The target is a cyanovirin-N-like protein from the Dothideomycetes, a class of fungi, and the sequence shown may be just one domain of it.

Target sequence: MSFSKSSHTIALSSDSFLSAKCRTCGGEWQDSSVRLNDFLGNEDGAFQLGDRDFSLTAKDAAIEQTEDCCVLKACLRKRDGSWQEASVELDAFISNQDGELCL

The starting design is a helical minibinder of 94 residues: SRREEVIELAKKILEKVKNGEDADDLVKELIIKLEEFVEQILEEADEGDEDAYYYASILQNKADYLRDALGYDEDYKAKLFKVILESLIEKLEN

The predicted pose of the binder on its target:
């Protein structure tokens, strides 16, 4: 199950920390965070899972949450120096495991 | 080829990681083979072949990420290996 359906108060802070209040197996809510720069990068203006430090060449990074998904959006710097709007669905690779955000 | 050797070792490591098996020594071997492939690309590239240099830089970054991941605790390290290796295989095959 995607973390966004079992979590609330989802936020992005400086240094690319994703935080949320995640539901535990016992039905309680637990604060959790994960540093997106550890595993998410920018490859020629596109988000790349398995790279690092996307935020160093990004601007206007923000979370857009809907009922169905949680999307990270940003303008990413391309190889040629121009900026490209990019997005990635965080639910595709982040899960809530017993109240903990996990890769 | 060096490319194929890297792909096969990366896939072997990925399977070990998915099975919860220790793969540190194999990752260290992969880093060596990957950097050898990067050197081959750079040696064979014509002067001004900016796409070859860029591709080599992307592959070198993945070697660096694997090296950095070795320094994490076992649980997080395995998760990092998985996403880095999947990214590497995609770049080598596409």
């Amino acid at each position: 199950m995607s973390f966004s359906k079992s979590s609330h108060t989802i936020a992005l802070s400086s240094d690319s920390f994703l935080s949320a209040k995640c539901r535990t197996c016992g039905g309680e809510w637990q604060d959790s965070s994960v540093r997106l720069n550890d595993f998410l990068g920018n490859e020629d203006g596109a988000f790349q899972l398995g790279d690092r430090d996307f935020s160093l060449t990004a601007k206007d990074a923000a979370i857009e949450q809907t009922e169905d998904c949680c999307v990270l959006k940003a303008c990413l710097r391309k190889r040629d120096g121009s900026w490209q709007e990019a997005s990635v669905e965080l639910d595709a690779f982040i899960s809530n495991q017993d109240g903990e955000l996990c890769l | 080829s060096r490319r194929e050797e890297v792909i096969e070792l990366a896939k072997k490591i990925l399977e070990k990681v998915k099975n919860g098996e220790d793969a540190d020594d194999l990752v260290k071997e992969l880093i060596i083979k990957l950097e050898e492939f990067v050197e081959q690309i750079l040696e064979e590239a014509d002067e001004g072949d900016e796409d070859a240099y860029y591709y080599a830089s992307i592959l070198q970054n993945k070697a660096d990420y694997l090296r950095d991941a070795l320094g994490y605790d076992e649980d997080y390290k395995a998760k990092l290996f998985k996403v880095i290796l999947e990214s590497l295989i995609e770049k080598l095959e596409n």

The site lies mostly on the target's strands and loops. It mixes acidic D38, E43 and D51 with basic R52 and R79, polar Q48, and a nonpolar patch formed by L49, G50 and L103. The binder faces it with helices 3 and 4. Both chains begin with a D51, so it pays to watch whose residue is meant. Every structure and outcome here comes from computer modelling, with no experimental test behind it.

Each round makes replacements in the parent sequence, the best design so far, and is judged against it. Replacements are always in the binder.

What happens with D51T/Y65W, both in helix 3? The pair is predicted to impair binding severely. In the parent, binder D51 forms a salt bridge with target R79, and Y65 lies against target D51 and R52. Threonine removes a charge and tryptophan adds bulk, but the variant has no reliable placement on the target, so neither can be singled out.

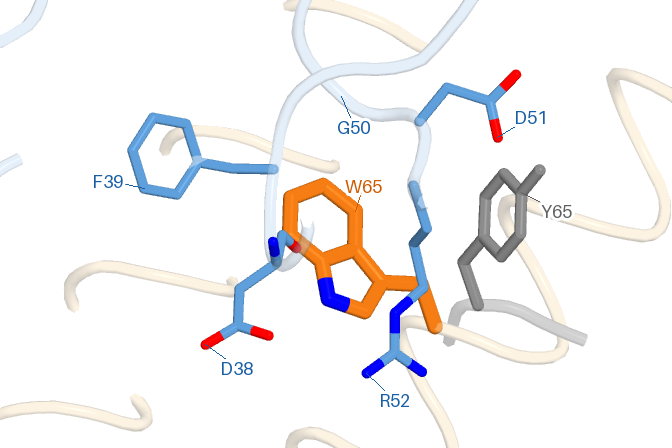
Y65W beside target D38, D51 and R52, with the old side chain gray, the new one orange and target residues blue, as in all the close-ups. Each close-up shows one of several predicted models, with close polar atoms joined by dashes; only those that persist from model to model count as bonds in the text.

How does D51E/S87N fare, with one replacement in each contacting helix? It is predicted to improve binding and becomes the parent sequence. The longer E51 keeps the salt bridge to target R79. N87 retains serine's hydrogen bond to target Q48, and its amide also reaches the backbone of L49. Binder Y65 gains a hydrogen bond to target D51, although binder K62 loses its salt bridge there, and E50 and I84 loosen their contacts. The added hydrogen bonds plausibly help, but the replacements share the credit.

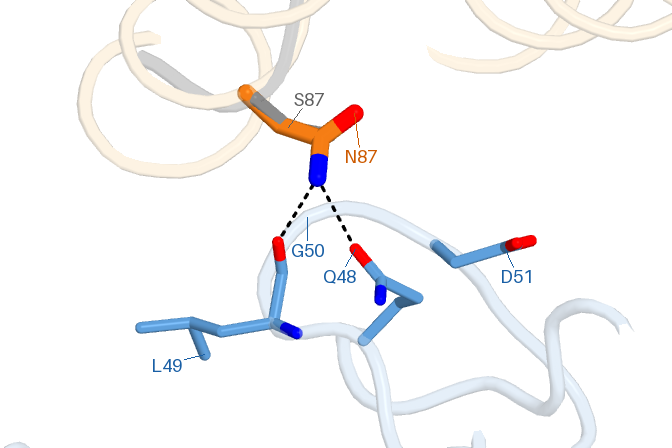
S87N beside target Q48, L49 and G50.

What about E50R/I84Q, in helices 3 and 4? Predicted binding weakens sharply. Both old residues only graze the target, whereas R50 makes a backbone hydrogen bond to target R79 and Q84 settles against target G50. Binder K62 regains its salt bridge to target D51, while Y65 loses its hydrogen bond there. That loss may matter, but the contacts hardly explain so large a drop.

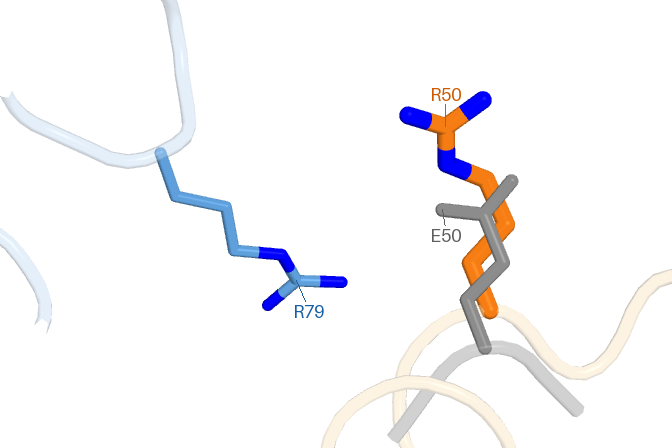
E50R beside target R79.

What does Y72R do in the loop between those helices? It is predicted to be beneficial and is carried forward. The tyrosine scarcely reaches target D38, but the arginine forms a salt bridge with it. This also brings a positive charge near target R52, a repulsion that the new pairing apparently outweighs.

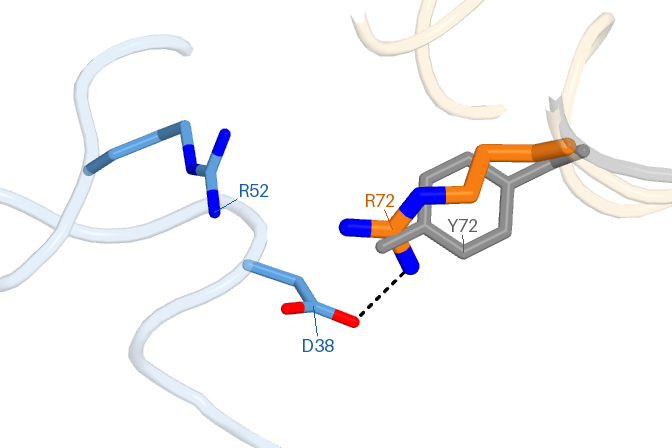
Y72R beside target D38 and R52.

Next, what comes of Y54F/K91N, in helices 3 and 4? The combination is predicted to be strongly deleterious. In the parent, Y54 rests on target R79 and K91 pairs with target E43. Phenylalanine keeps the ring without its hydroxyl, while asparagine gives up both reach and charge. No dependable complex emerges to show which loss matters more.

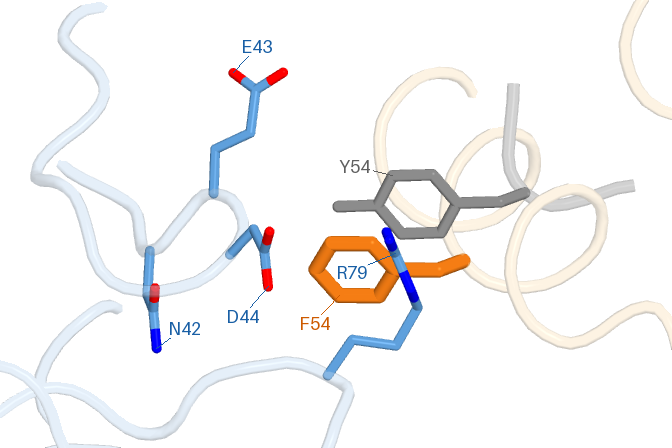
Y54F beside target N42, E43, D44 and R79.

And E50D, which shortens an acidic side chain in helix 3? This is predicted to be neutral, and the parent stays. Either residue merely brushes target R79, so there is probably little interaction to alter.

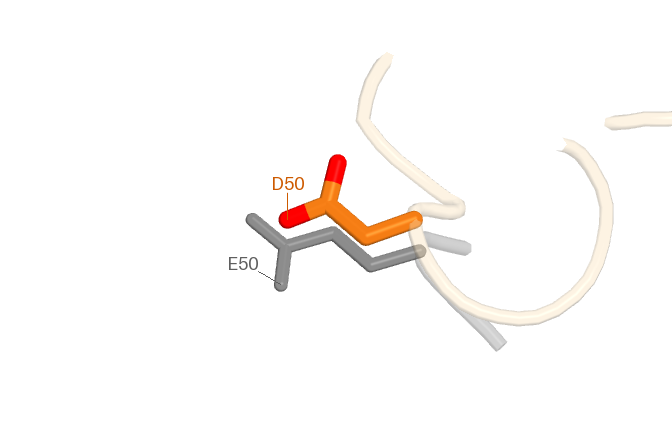
E50D, with no target residue near enough to be drawn.

What follows from Y65F, the removal of one hydroxyl group? Binding is predicted to weaken greatly. Tyrosine lies against target D51 and R52 and hydrogen-bonds to D51. Phenylalanine cannot make that bond, and it ends up against target G50 as the binder shifts. Since nothing else is replaced, the hydroxyl seems important for holding the ring on this charged surface.

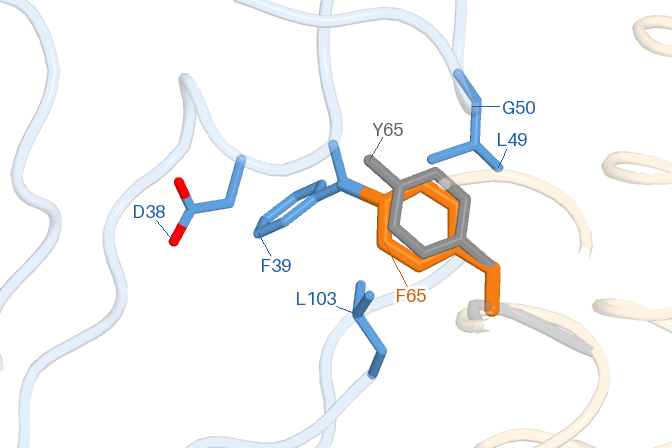
Y65F in superimposed models, with target D38, F39, L49, G50 and L103.

What if two lysines of helix 4 become asparagines, in K79N/K91N? The change is predicted to impair binding badly. Binder K79 had leaned on target L103, and K91 had made the salt bridge to target E43. A short, neutral amide is an unlikely substitute for either long side chain, though the model finds no convincing arrangement in which to check this.

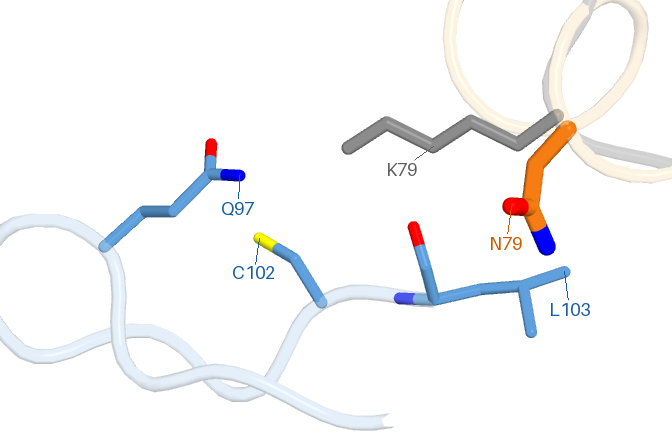
K79N in superimposed models, with target Q97, C102 and L103.

How does Y65I/K91E compare with the parent? It is predicted to bind far more weakly. I65 still touches target D51 and R52, and now G50, but cannot hydrogen-bond through its side chain. E91 reverses the charge that paired with target E43 and finds no stable partner. Binder N61 picks up a hydrogen bond to target D51 and I84 meets G50, apparently without making up the difference.

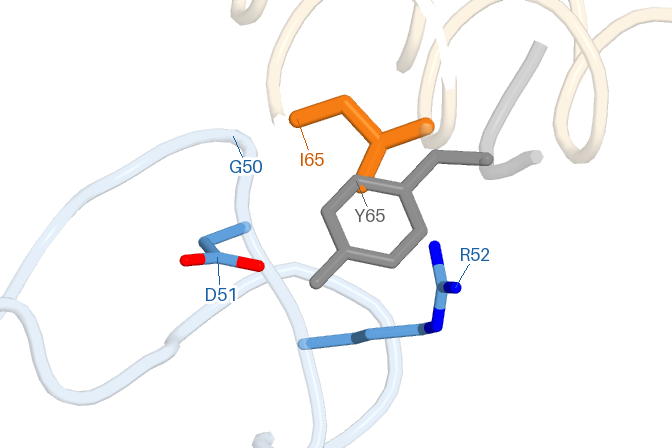
Y65I beside target G50, D51 and R52.

What is the effect of I58R/I84T, in helices 3 and 4? The pair is predicted to strengthen binding and gives the new parent sequence. Where I58 only skims target E43, R58 hydrogen-bonds to the backbone of target N42 and forms a salt bridge with target D51. T84, like isoleucine, hardly meets target G50. Binder K62 also pairs with target D51 again, Y65 adds a backbone hydrogen bond with target R52, and D68 nestles against R52. Arginine suits this acidic region, although its contribution is not tested apart from that of T84.

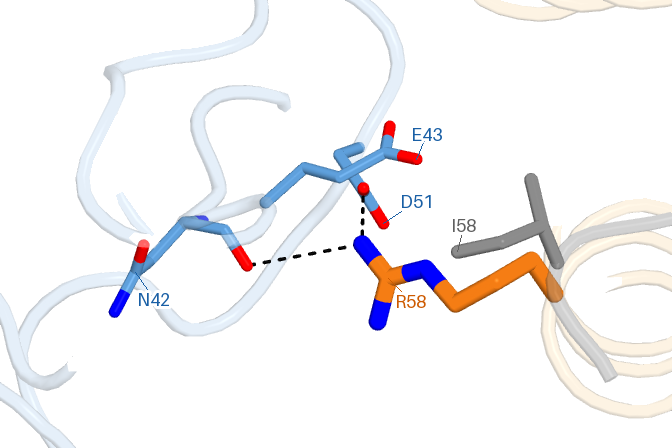
I58R beside target N42, E43 and D51.

What does V83N do to helix 4? A large loss of binding is predicted. Valine sits against target L49, G50 and L103. Asparagine still touches L49, but hydrogen-bonds to Q48 and the backbones of F47 and L49, with the binder in a different orientation. The likely lesson is that new hydrogen bonds need not repay the loss of a good nonpolar fit.

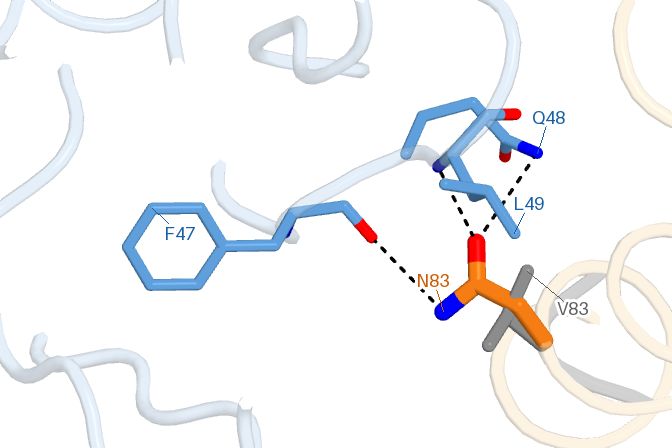
V83N in superimposed models, with target F47, Q48 and L49.

And E51M, in helix 3? It is predicted to be highly deleterious. Glutamate forms the salt bridge to target R79, while methionine, similar in length but uncharged, holds no lasting contact, and the binder moves. This suggests that position 51 needs its negative charge.

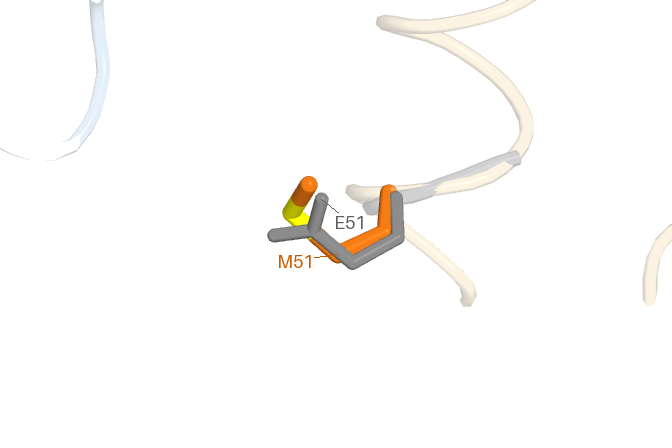
E51M in superimposed models, with no target residue near enough to be drawn.

What if a tyrosine in each helix becomes methionine, in Y54M/Y76M? Predicted binding falls steeply. M54 still rests on target R79, but M76 loses the tyrosine's hydrogen bond and packing with target D38. Binder L80 also leaves D38, and N87 loses its hydrogen bond to target Q48. Binder R58 trades target D51 for E43 and approaches the like charge of R79. Losing the hold on D38 is a plausible cause, though Y54M may contribute.

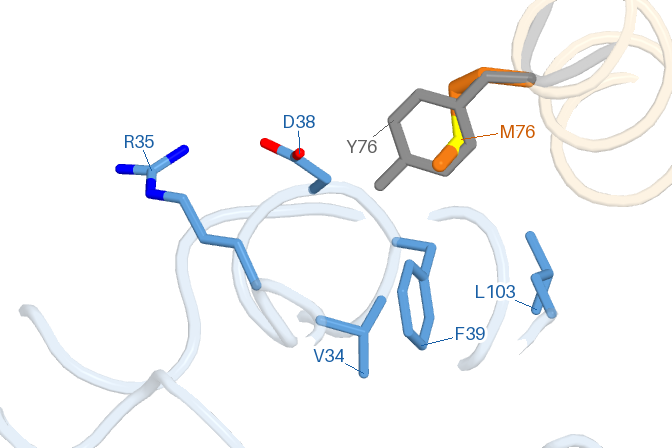
Y76M beside target R35, D38, F39 and L103.

Where does Y54S/K62R lead, with both replacements in helix 3? It is predicted to weaken binding substantially. R62 preserves lysine's salt bridge to target D51, but the small S54 gives up the ring's contact with target R79. Binder E51 loses its salt bridge to R79 too, and R58 leaves target D51 and nears R79. The ring may help organize these charges, but the bulkier R62 could also disturb them.

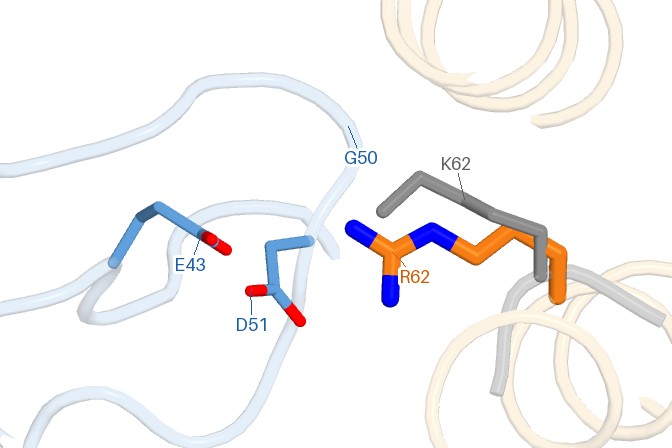
K62R beside target E43, G50 and D51.

What about L80N/K91E, both in helix 4? This pair is predicted to impair binding heavily. In the parent, L80 rests against target D38, while K91 pairs with target E43 and hydrogen-bonds to Q48. The variant has no trustworthy position on the target. Lost packing and an acid facing E43 are both reasonable suspects.

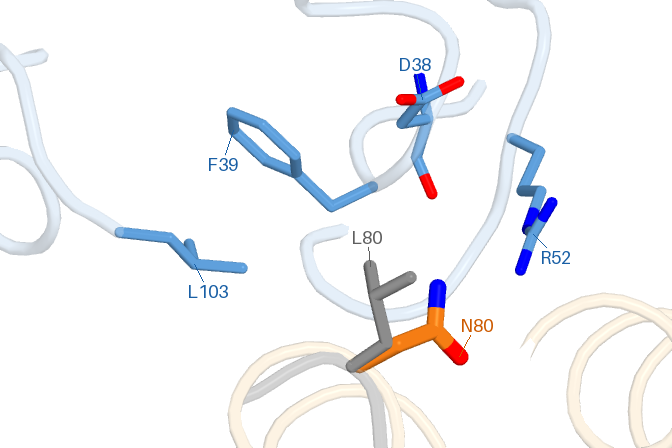
L80N in superimposed models, with target D38, F39, R52 and L103.

How does K79M/N87Q fare in the same helix? The prediction is for much weaker binding. M79 extends lysine's contact with target L103 to F39 and C102. The longer Q87 touches target Q48 and G50 but loses asparagine's hydrogen bonds to Q48 and the L49 backbone. Binder K91 also loses its hydrogen bond to Q48, while R58 gains a salt bridge to target E43 and Y76 meets F39. The added contacts seem a poor exchange for those hydrogen bonds.

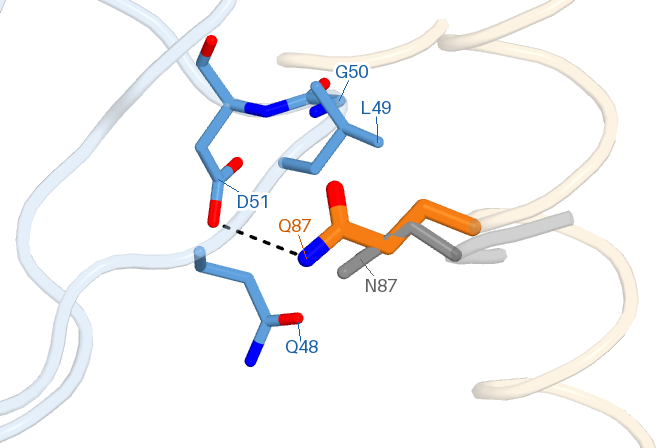
N87Q beside target Q48, L49 and G50.

What does E50R do on its own? No appreciable change in binding is predicted, and the parent is kept. Arginine, like glutamate, makes only glancing contact with target R79. This hints that I84Q is behind the earlier result for E50R/I84Q, although the parent has changed since then.

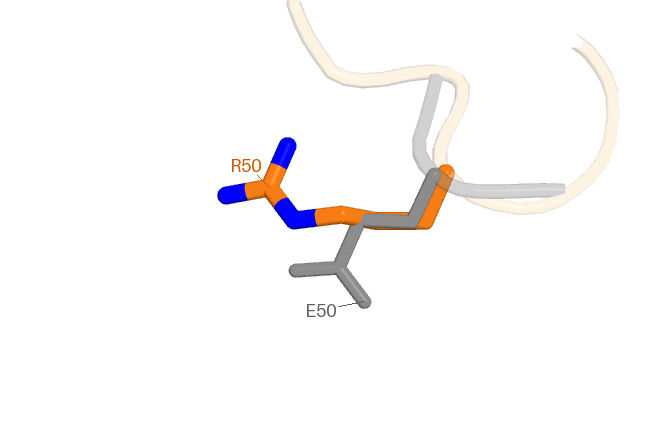
E50R, with no target residue near enough to be drawn.

What comes of R58A/Y65W, in helix 3? Together they are predicted to be severely deleterious. Alanine cannot supply the links from R58 to target N42 and D51. Tryptophan replaces a tyrosine that both packs and hydrogen-bonds with target D51 and R52. Both replacements thus affect partners of D51, but the modelled complex is too uncertain to separate their effects.

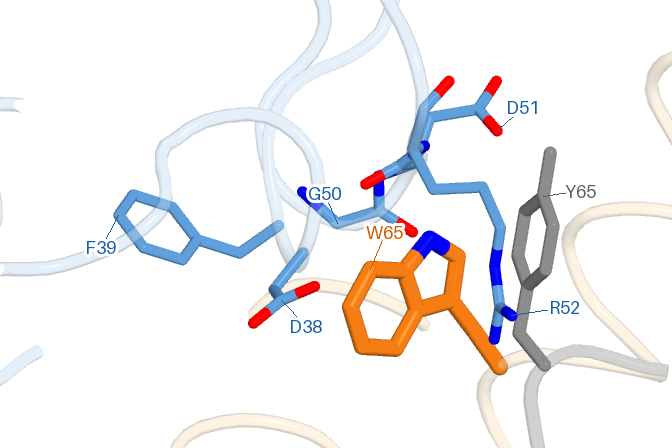
Y65W beside target G50, D51 and R52.

And Y54N/D68T, also in helix 3? These are predicted to weaken binding drastically. In the parent, Y54 covers target R79, while D68 lies against target R52 and forms a salt bridge with it. Removing the ring and the charge probably loosens the hold on both arginines, though no credible binding geometry is found to confirm it.

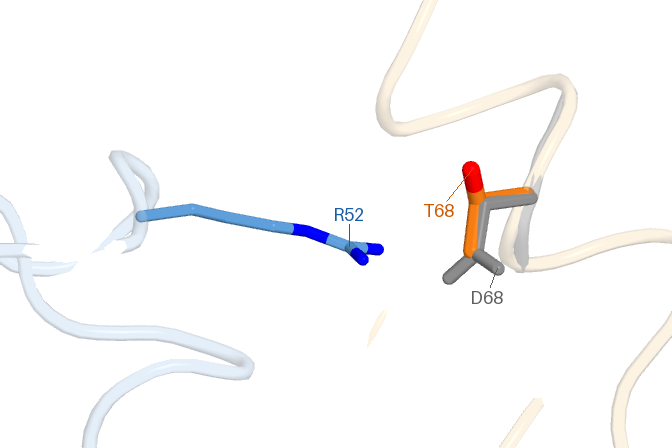
D68T in superimposed models, with target R52.

The best design overall carries D51E/I58R/Y72R/I84T/S87N. It is predicted to bind far better than the starting design, and its interface is modelled with confidence.

Final sequence: SRREEVIELAKKILEKVKNGEDADDLVKELIIKLEEFVEQILEEADEGDEEAYYYASRLQNKADYLRDALGRDEDYKAKLFKVTLENLIEKLEN

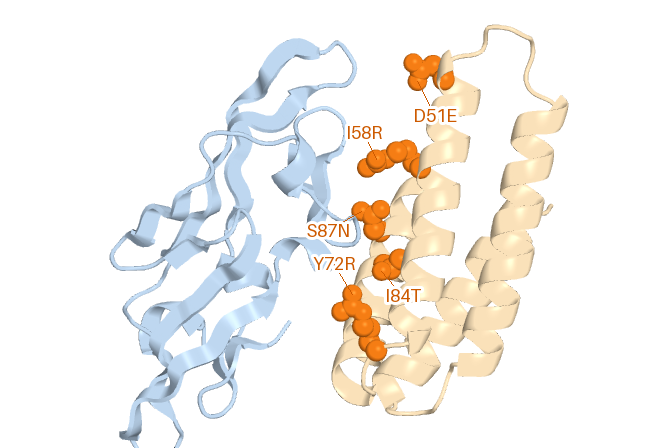
The final complex, with the target pale blue, the binder pale orange and the side chains that differ from the start as orange spheres.

So what does this target want from a binder? The predictions favor charges matched to its own: acids at binder positions 51 and 68 for target R79 and R52, R58 and K62 for target D51, R72 for target D38, and K91 for target E43. They favor tyrosines at binder positions 54, 65 and 76, facing target R79, D51 and D38 respectively. Along helix 4, they favor nonpolar V83 against target L49, G50 and L103, packing from K79 and L80, and N87 for hydrogen bonds to target Q48 and the L49 backbone. Binder position 50 tolerates either charge.

The clearest evidence comes from single replacements, which support arginine at 72 and argue against removing the charge at 51, the hydroxyl at 65 or the nonpolar side chain at 83. The other preferences rest on paired replacements or on contacts alone and are less certain. With that caution, the predictions also favor keeping the rings at 54 and 76, and avoiding a neutral or acidic residue at 91 or a longer amide at 87.